# Mutations in a nanobody designed against FliS

The target was the flagellar export chaperone FliS from Microbacteriaceae.

Target sequence, possibly a single domain of the protein: MPTAAQTYRDNAILSASPSRLLTMLYDRLLLDLNTAKDALDAGDLAVADYRLTHAVDILSALAGSLRLDVWNAAESLLGLYIYVSNALIHCRVTRDVTLVIEAVALLEPLRQAWHQAADSLSAGTSWEVDAADDNSEVVAIA

Starting nanobody, numbered sequentially along the chain: QVQLVESGGGLVQPGRSLRLSCAASGYTIKFRVMAWYRQAPGKQRELVASIVLDDIIDYADSVKGRFTISRDNGKNTVYLQMNSLKPEDTAVYYCNVTFNDYWGQGTQVTVSS

The predicted pose of the binder on its target:
Amino acid sequence: MPTAAQTYRDNAILSASPSRLLTMLYDRLLLDLNTAKDALDAGDLAVADYRLTHAVDILSALAGSLRLDVWNAAESLLGLYIYVSNALIHCRVTRDVTLVIEAVALLEPLRQAWHQAADSLSAGTSWEVDAADDNSEVVAIA
Amino acid sequence: QVQLVESGGGLVQPGRSLRLSCAASGYTIKFRVMAWYRQAPGKQRELVASIVLDDIIDYADSVKGRFTISRDNGKNTVYLQMNSLKPEDTAVYYCNVTFNDYWGQGTQVTVSS
């Protein structure tokens, strides 16, 4: 898996403006997932289905934003987005909330990493080398 | 072949409105991050507005409340409604698929007395 620093360095799409857009997509994705979890726990299947579908749509937008021909980490992220999308689709059939819990666990560290990178770009800090000081955590798996 | 074609620019007086359109071909915009950028002479290109799906929308602080981004998936087109135009809105406006580095040719908007 690519390190957080490699992800931010290779992500020419994470310049000042696109980095805000990426964090907004992730924030909404995690909001949808957490709302779906609460809805499943409450038995509100209509809300759960809406939120799961919207989350899959956001994952489709994230997957379509990847630059597979330019960004060497993009294949690993694509694999993660496909894996999570399939899990959420399966959750609509099975109502197994643990699929949503796993999706949150996989995606939340990425959300934090994107916000950290966006903050570094705003501060004018070079993220190419130092953005991954102690945050070289494994943030994405296929 | 992906093409983004902007239209609707022009010369207008302060306080007036313009509506920009960006028609996409060779590319379906439904799941894409679509954006309007602008570049005034001697300045860096800046984000004006972005839209993902129908409900994830962001605006630059300088245009909030005056500009509205929207899209029509059936026409594969993104719009920028620009109301209460000011001279500082004068720029070339570009349509963009933000993460895929597709850009239109730009359309000039000039706001002057």

All structures here were computed, and every effect on binding is a prediction drawn from them, not a measurement.

Step 1. D58N+T98R changed two binder loops at once. In CDR2, Asp58 had formed a salt bridge with target Arg20 and lain against Met24; in CDR3, Thr98 had touched target Pro18 and Leu21. With the pair in the binder, predicted affinity fell sharply. The complex could no longer be modelled with confidence. Removing the charge that paired with Arg20 could have been responsible, as could placing a long, charged arginine on a nonpolar patch, but the two were not tested apart.

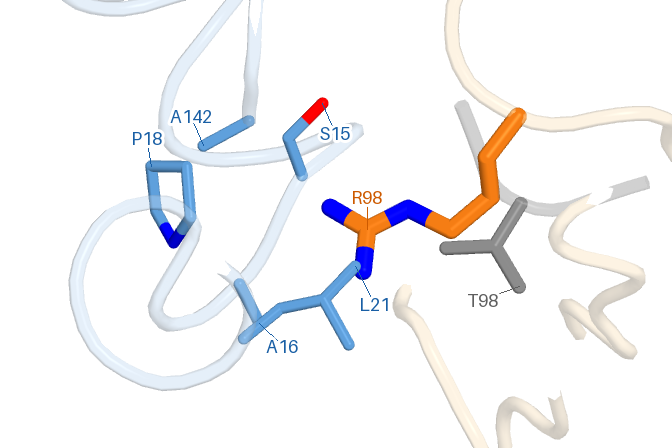
T98R near target Pro18 and Leu21, with the old side chain in gray, the new one in orange and target residues in blue. Here and below, any dashes link polar atoms that lie close in one sampled model; the text counts only contacts that most of the models share.

Step 2. F31H replaced a CDR1 phenylalanine that had rested on target Asp57 and Ser60. The predicted effect on binding was roughly neutral. His31 kept only the Asp57 contact. Elsewhere, binder Arg32 lost its hydrogen bond to the backbone of target Gly64, and binder Phe99 left Leu22. This polar stretch of helix apparently had no particular need for a phenyl ring, and the starting design remained the running best.

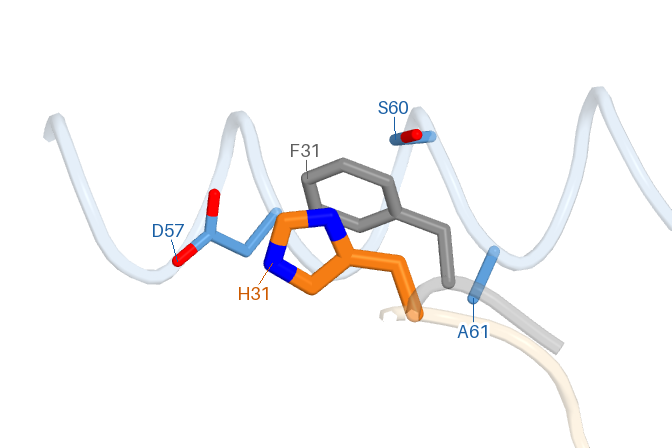
F31H beside target Asp57, Ser60 and Ala61.

Step 3. F99L altered the CDR3 residue that had spanned target Pro18, Leu21, Leu22 and Ser65. With this mutation, the binder was expected to bind far less avidly. No reliable binding arrangement emerged. Leucine is hydrophobic too, so its branched shape may have fitted poorly where the flat ring had lain, though there were no contacts to confirm this.

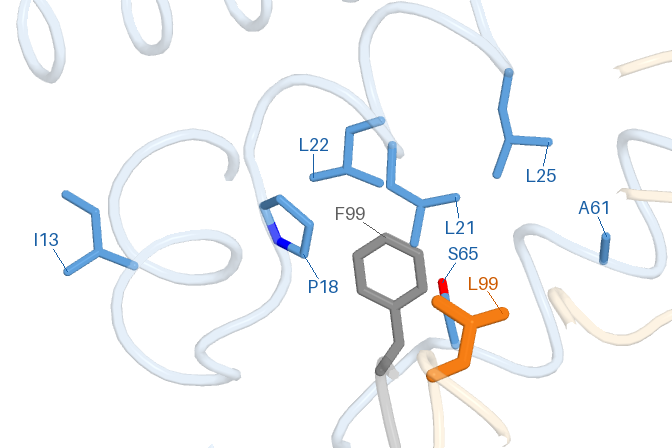
F99L with target Pro18, Leu21, Leu22 and Ser65.

Step 4. F99A cut the same ring, which had covered target Pro18, Leu21, Leu22 and Ser65, back to a methyl group. Relative to the running best, it gave a roughly equivalent binder in the model. Ala99 reached only Ser65, and the nanobody shifted. Binder Val52 picked up target Leu21 as Thr98 left it, and binder Asn100 lost its hydrogen bond to the Gly64 backbone. The repositioning may have compensated for the missing ring, so lost bulk alone could not explain the leucine result. Phe99 was retained.

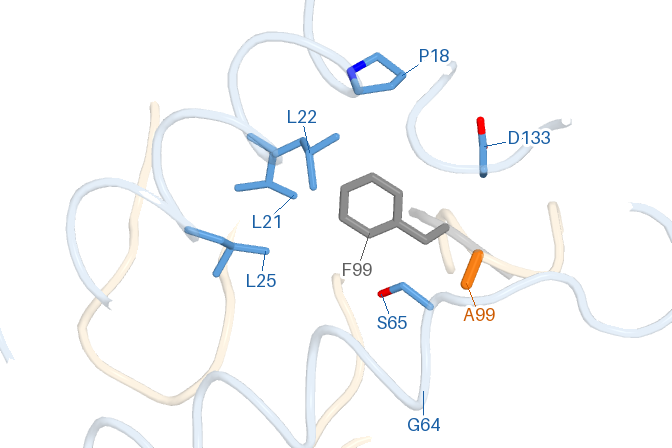
F99A with target Pro18, Leu21, Leu22 and Ser65.

Step 5. D55E lengthened a CDR2 aspartate that had made a salt bridge with target Arg28 while hydrogen-bonding to and lying against His54. Following this mutation, the binder was predicted to bind much more weakly. The model found no convincing placement for it. Since the charge was preserved, the likely problem was reach: an extra methylene could have carried the carboxylate beyond the spot where it served both partners.

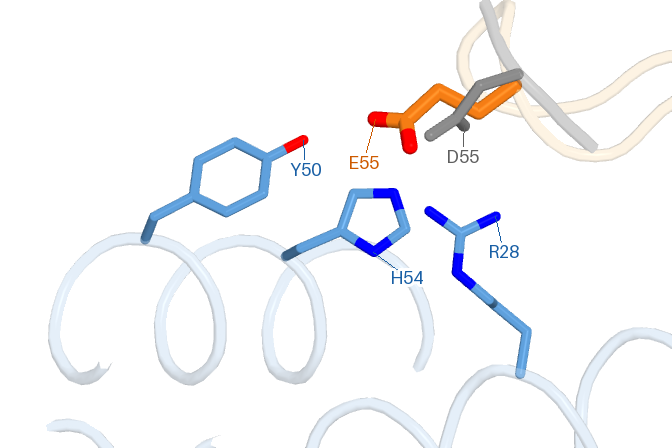
D55E, laid onto the earlier design's pose, near target Arg28, Tyr50 and His54.

Step 6. F31V+F99Y exchanged both binder phenylalanines, Phe31 against target Asp57 and Ser60, and Phe99 against Pro18, Leu21, Leu22 and Ser65. In this variant, the computed interaction was essentially unaffected. Val31 kept both contacts, while Tyr99 held only Leu21 and Ser65. The binder moved, parting its Thr98 from target Leu21 and its Asn100 from the Gly64 backbone. Position 31 again looked permissive, although opposing effects of the two mutations could not be excluded. Neither was kept.

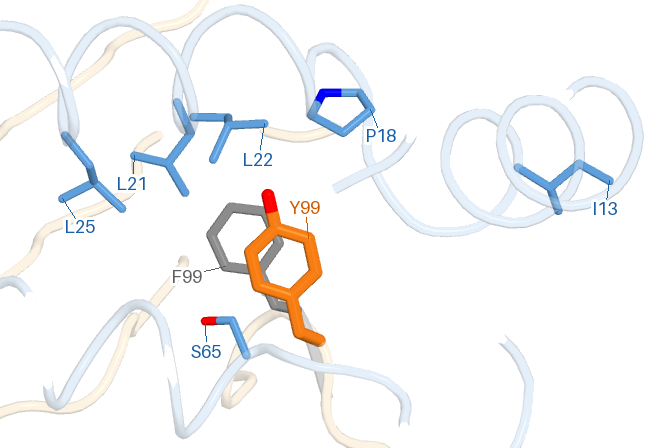
F99Y with target Pro18, Leu21, Leu22 and Ser65.

Step 7. D55N put a neutral amide in place of the binder carboxylate that had engaged target Arg28 and His54. Once it was introduced, predicted affinity dropped steeply. The binder's position on the target became uncertain. Asparagine has the length of aspartate without its charge, and glutamate had offered the charge without the length, so this site appeared to need both.

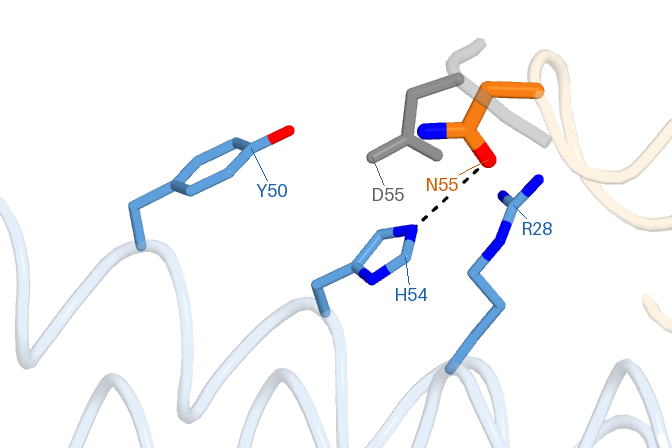
D55N facing target Arg28, Tyr50 and His54.

Step 8. L53S substituted a small polar residue for a CDR2 leucine that had leaned on target Asp57. Its computed effect on binding was strongly unfavorable. No dependable complex was obtained. One contact with an acidic residue hardly accounted for so large a loss, but the leucine may also have covered the helix surface around target His54 and Ile58 or supported its own loop.

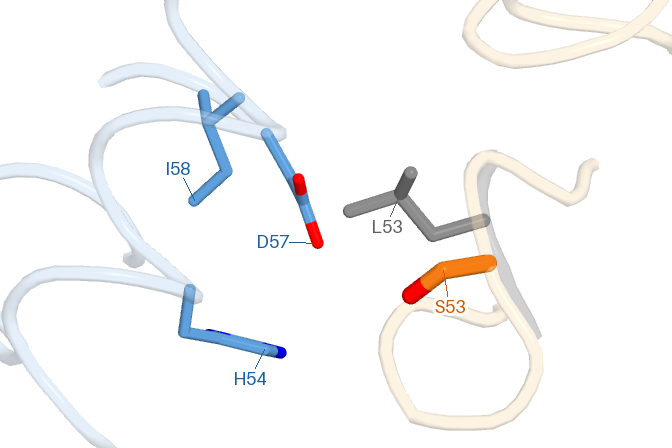
L53S next to target His54, Asp57 and Ile58.

Step 9. I57T changed a CDR2 isoleucine that had only grazed target Met24. With threonine there, the binder was expected to bind much as before. Thr57 brushed Met24 just as lightly, although the binder settled somewhat differently. A side chain so peripheral probably had little to gain or lose from a change in polarity. The running best was still the starting design.

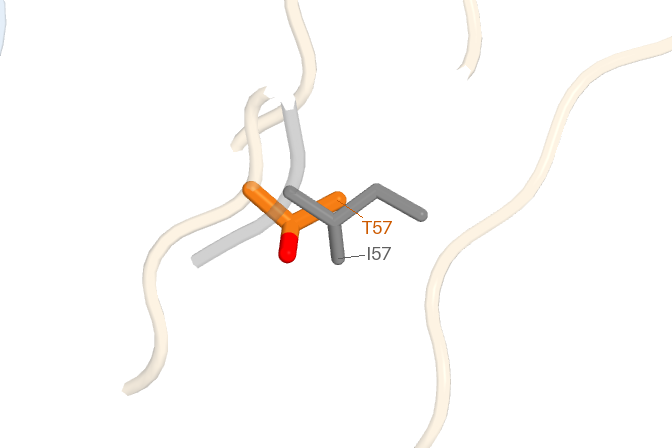
I57T, with no target residue close enough to be drawn.

Step 10. K30S+L53G shortened binder Lys30 in CDR1, which had made no consistent target contact, and removed the Leu53 side chain that had met target Asp57. Compared with the running best, the pair made a far poorer binder in the prediction. The model could not settle on a bound arrangement. The result with serine made loss of Leu53 the likelier cause, perhaps compounded by the flexibility of glycine, but K30S was never tested alone.

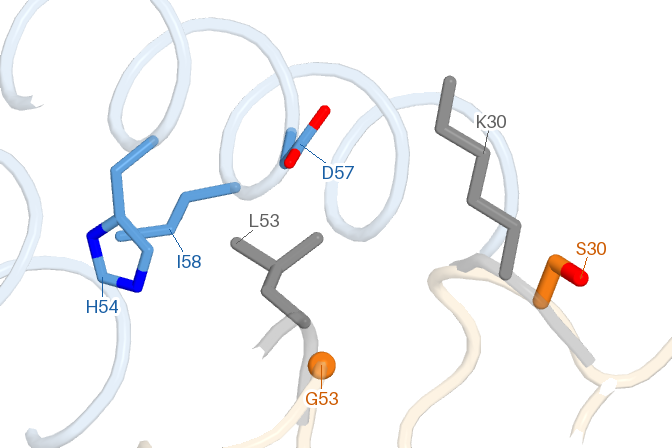
L53G and K30S, with target His54, Asp57 and Ile58.

Step 11. V52A+N100H trimmed binder Val52, which had sat on target Leu25, and replaced Asn100, which had hydrogen-bonded to the backbone of target Gly64. After these mutations, the binder was predicted to bind more strongly, and it became the running best. Ala52 still touched Leu25, while His100 kept the hydrogen bond and also lay against Arg67 in a target loop. The binder shifted, and its Phe99 backbone gained a hydrogen bond to Arg67. In exchange, binder Arg32 lost its bond to Gly64, and Thr98 and Phe99 left Leu21. The new hold on the loop may have outweighed these losses, but the credit could not be divided between the mutations.

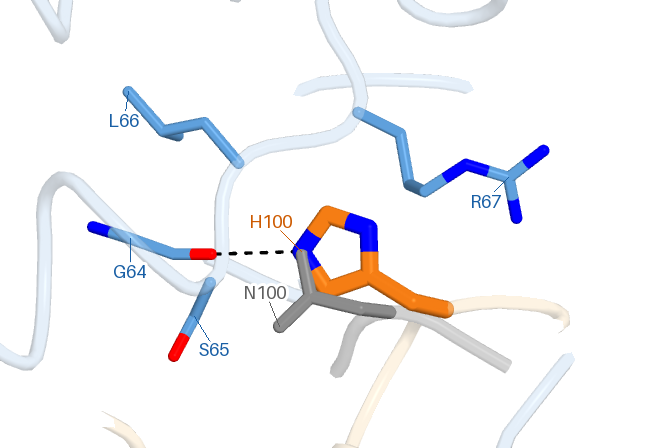
N100H beside target Gly64, Ser65, Leu66 and Arg67.

Step 12. V33I added a methylene to a CDR1 valine that had contacted target Leu21. In this variant, the modelled interaction was more favorable, and the mutation was carried forward. Ile33 reached both Leu21 and Leu25. The slightly longer side chain probably filled spare room over these leucines, burying more nonpolar surface while keeping the branching of valine.

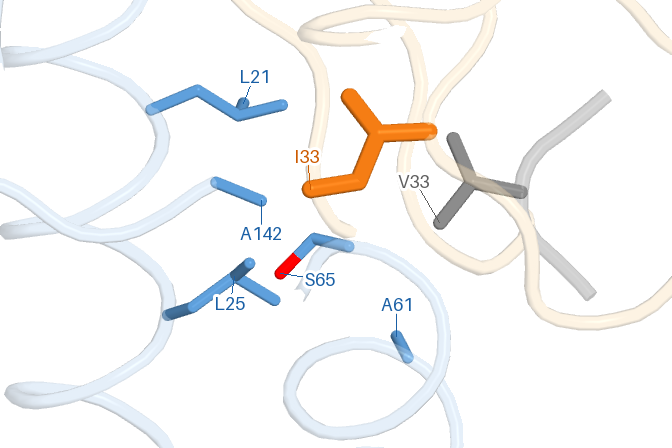
V33I near target Leu21 and Leu25.

Step 13. A52W placed the largest side chain where binder Ala52 had touched target Leu25. With it in the binder, predicted affinity fell heavily. No trustworthy model of the complex resulted. Valine and alanine had both been accommodated, so the indole most likely exceeded the available space, however well its chemistry suited a leucine surface.

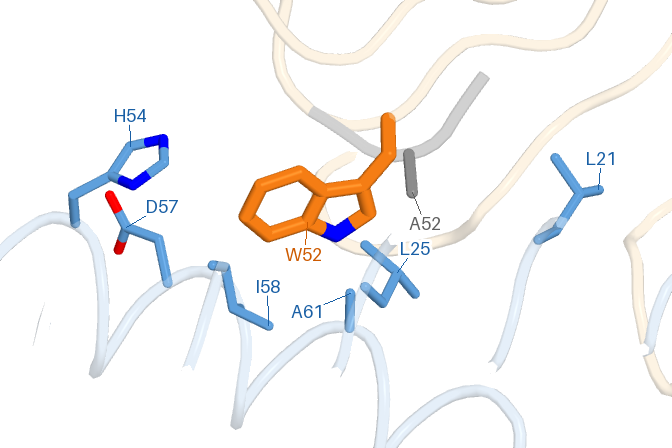
A52W among target Leu21, Leu25, Ile58 and Ala61.

Step 14. I56V shortened a CDR2 isoleucine that had nestled against target Leu25, Arg28 and Ile58. The predicted effect on binding was unfavorable, and Ile56 stayed. Val56 reached only Leu25, and a contact gained between binder Thr98 and target Pro18 did not make up the difference. The extra carbon of isoleucine seemed necessary to bridge the helical surfaces bearing Leu25 and Ile58.

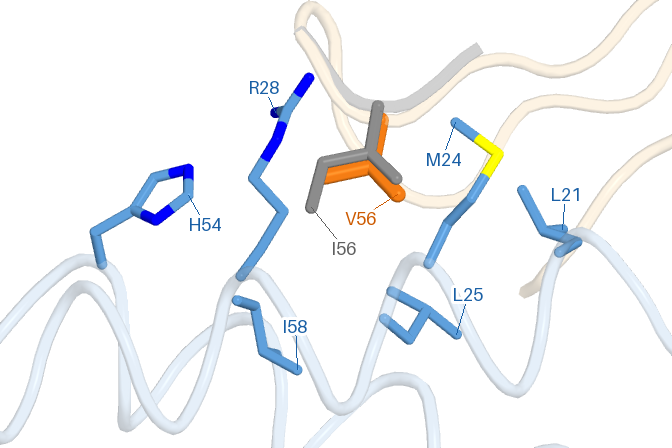
I56V with target Leu25, Arg28 and Ile58.

Step 15. D54P replaced a CDR2 aspartate that had no lasting contact with the target. With proline there, the binder was expected to bind more avidly, and this became the running best. Pro54 made no steady contact either. Binder Thr98 gained target Pro18, but that had also happened with I56V, so the contacts did not explain the result. Proline may have stiffened the loop between binder Leu53 and Asp55, or removal of a charge near the target's acidic Asp57 may have helped.

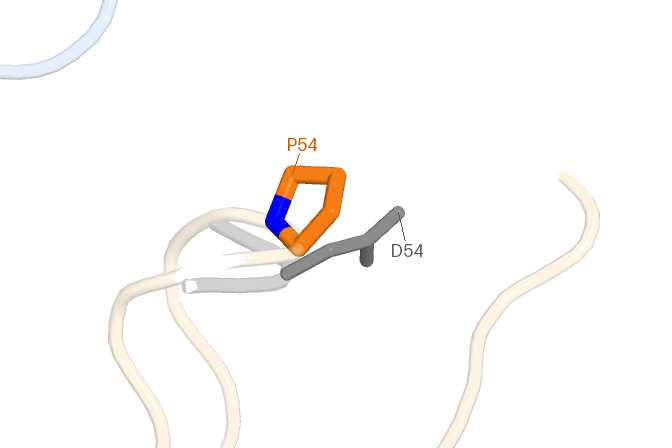
D54P, with no target residue near enough to be shown.

Step 16. H100L exchanged the CDR3 histidine that had hydrogen-bonded to the target Gly64 backbone and rested on Arg67. Relative to the running best, it made a poorer binder in the model and was dropped. Leu100 still touched Arg67 but lost the hydrogen bond, which its side chain cannot form. Framework Leu47 gained target Pro18, and binder Lys64 moved away from the like charge of target Arg20, yet neither compensated. Asparagine and histidine had both made the bond, suggesting that this position benefited from a polar group.

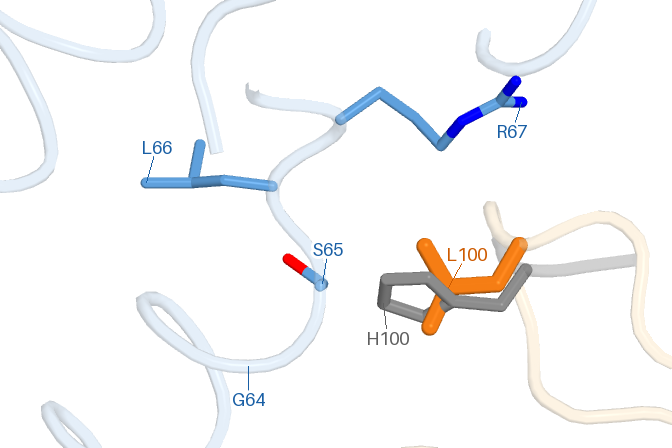
H100L next to target Gly64, Ser65, Leu66 and Arg67.

The best design overall came from step 15. It carried V33I+V52A+D54P+N100H, had a confidently modelled interface and was predicted to bind far better than the start.

Final sequence: QVQLVESGGGLVQPGRSLRLSCAASGYTIKFRIMAWYRQAPGKQRELVASIALPDIIDYADSVKGRFTISRDNGKNTVYLQMNSLKPEDTAVYYCNVTFHDYWGQGTQVTVSS

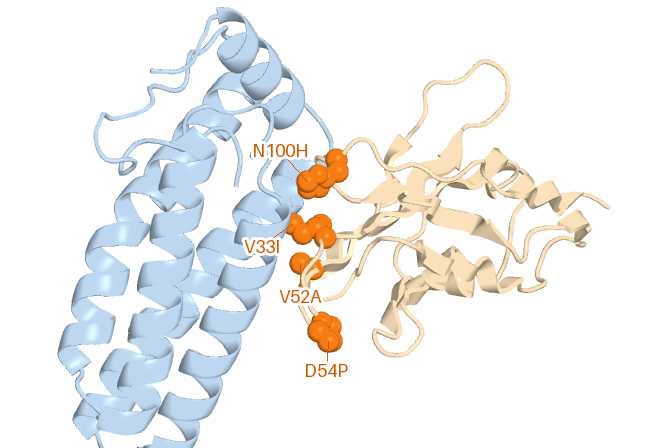
The final complex, with the target in pale blue, the binder in pale orange and side chains that differ from the start as orange spheres.

The predictions favored a binder whose CDR2 fitted the target's helices closely. Binder position 55 called for aspartate, with both the charge and the length to engage target Arg28 and His54. Around it, the models preferred Leu53 against target His54, Asp57 and Ile58, Ile56 across Leu25, Arg28 and Ile58, and proline at 54, possibly for loop shape. Binder Asp58 paired with target Arg20 and looked worth keeping, though it was never changed alone.

Over target Leu21 and Leu25, the predictions favored modest nonpolar side chains: isoleucine at binder position 33 and a small residue at 52. In CDR3, they favored a hydrogen-bonding residue at 100, with histidine reaching both the target Gly64 backbone and Arg67. Binder Phe99 covered target Pro18, Leu22 and Ser65, but its ring was dispensable in the starting design, and positions 31 and 57 also tolerated change. The models argued against glutamate or asparagine at binder position 55, very small residues at 53, tryptophan at 52, valine at 56, leucine at 99 or 100, and the combination D58N+T98R.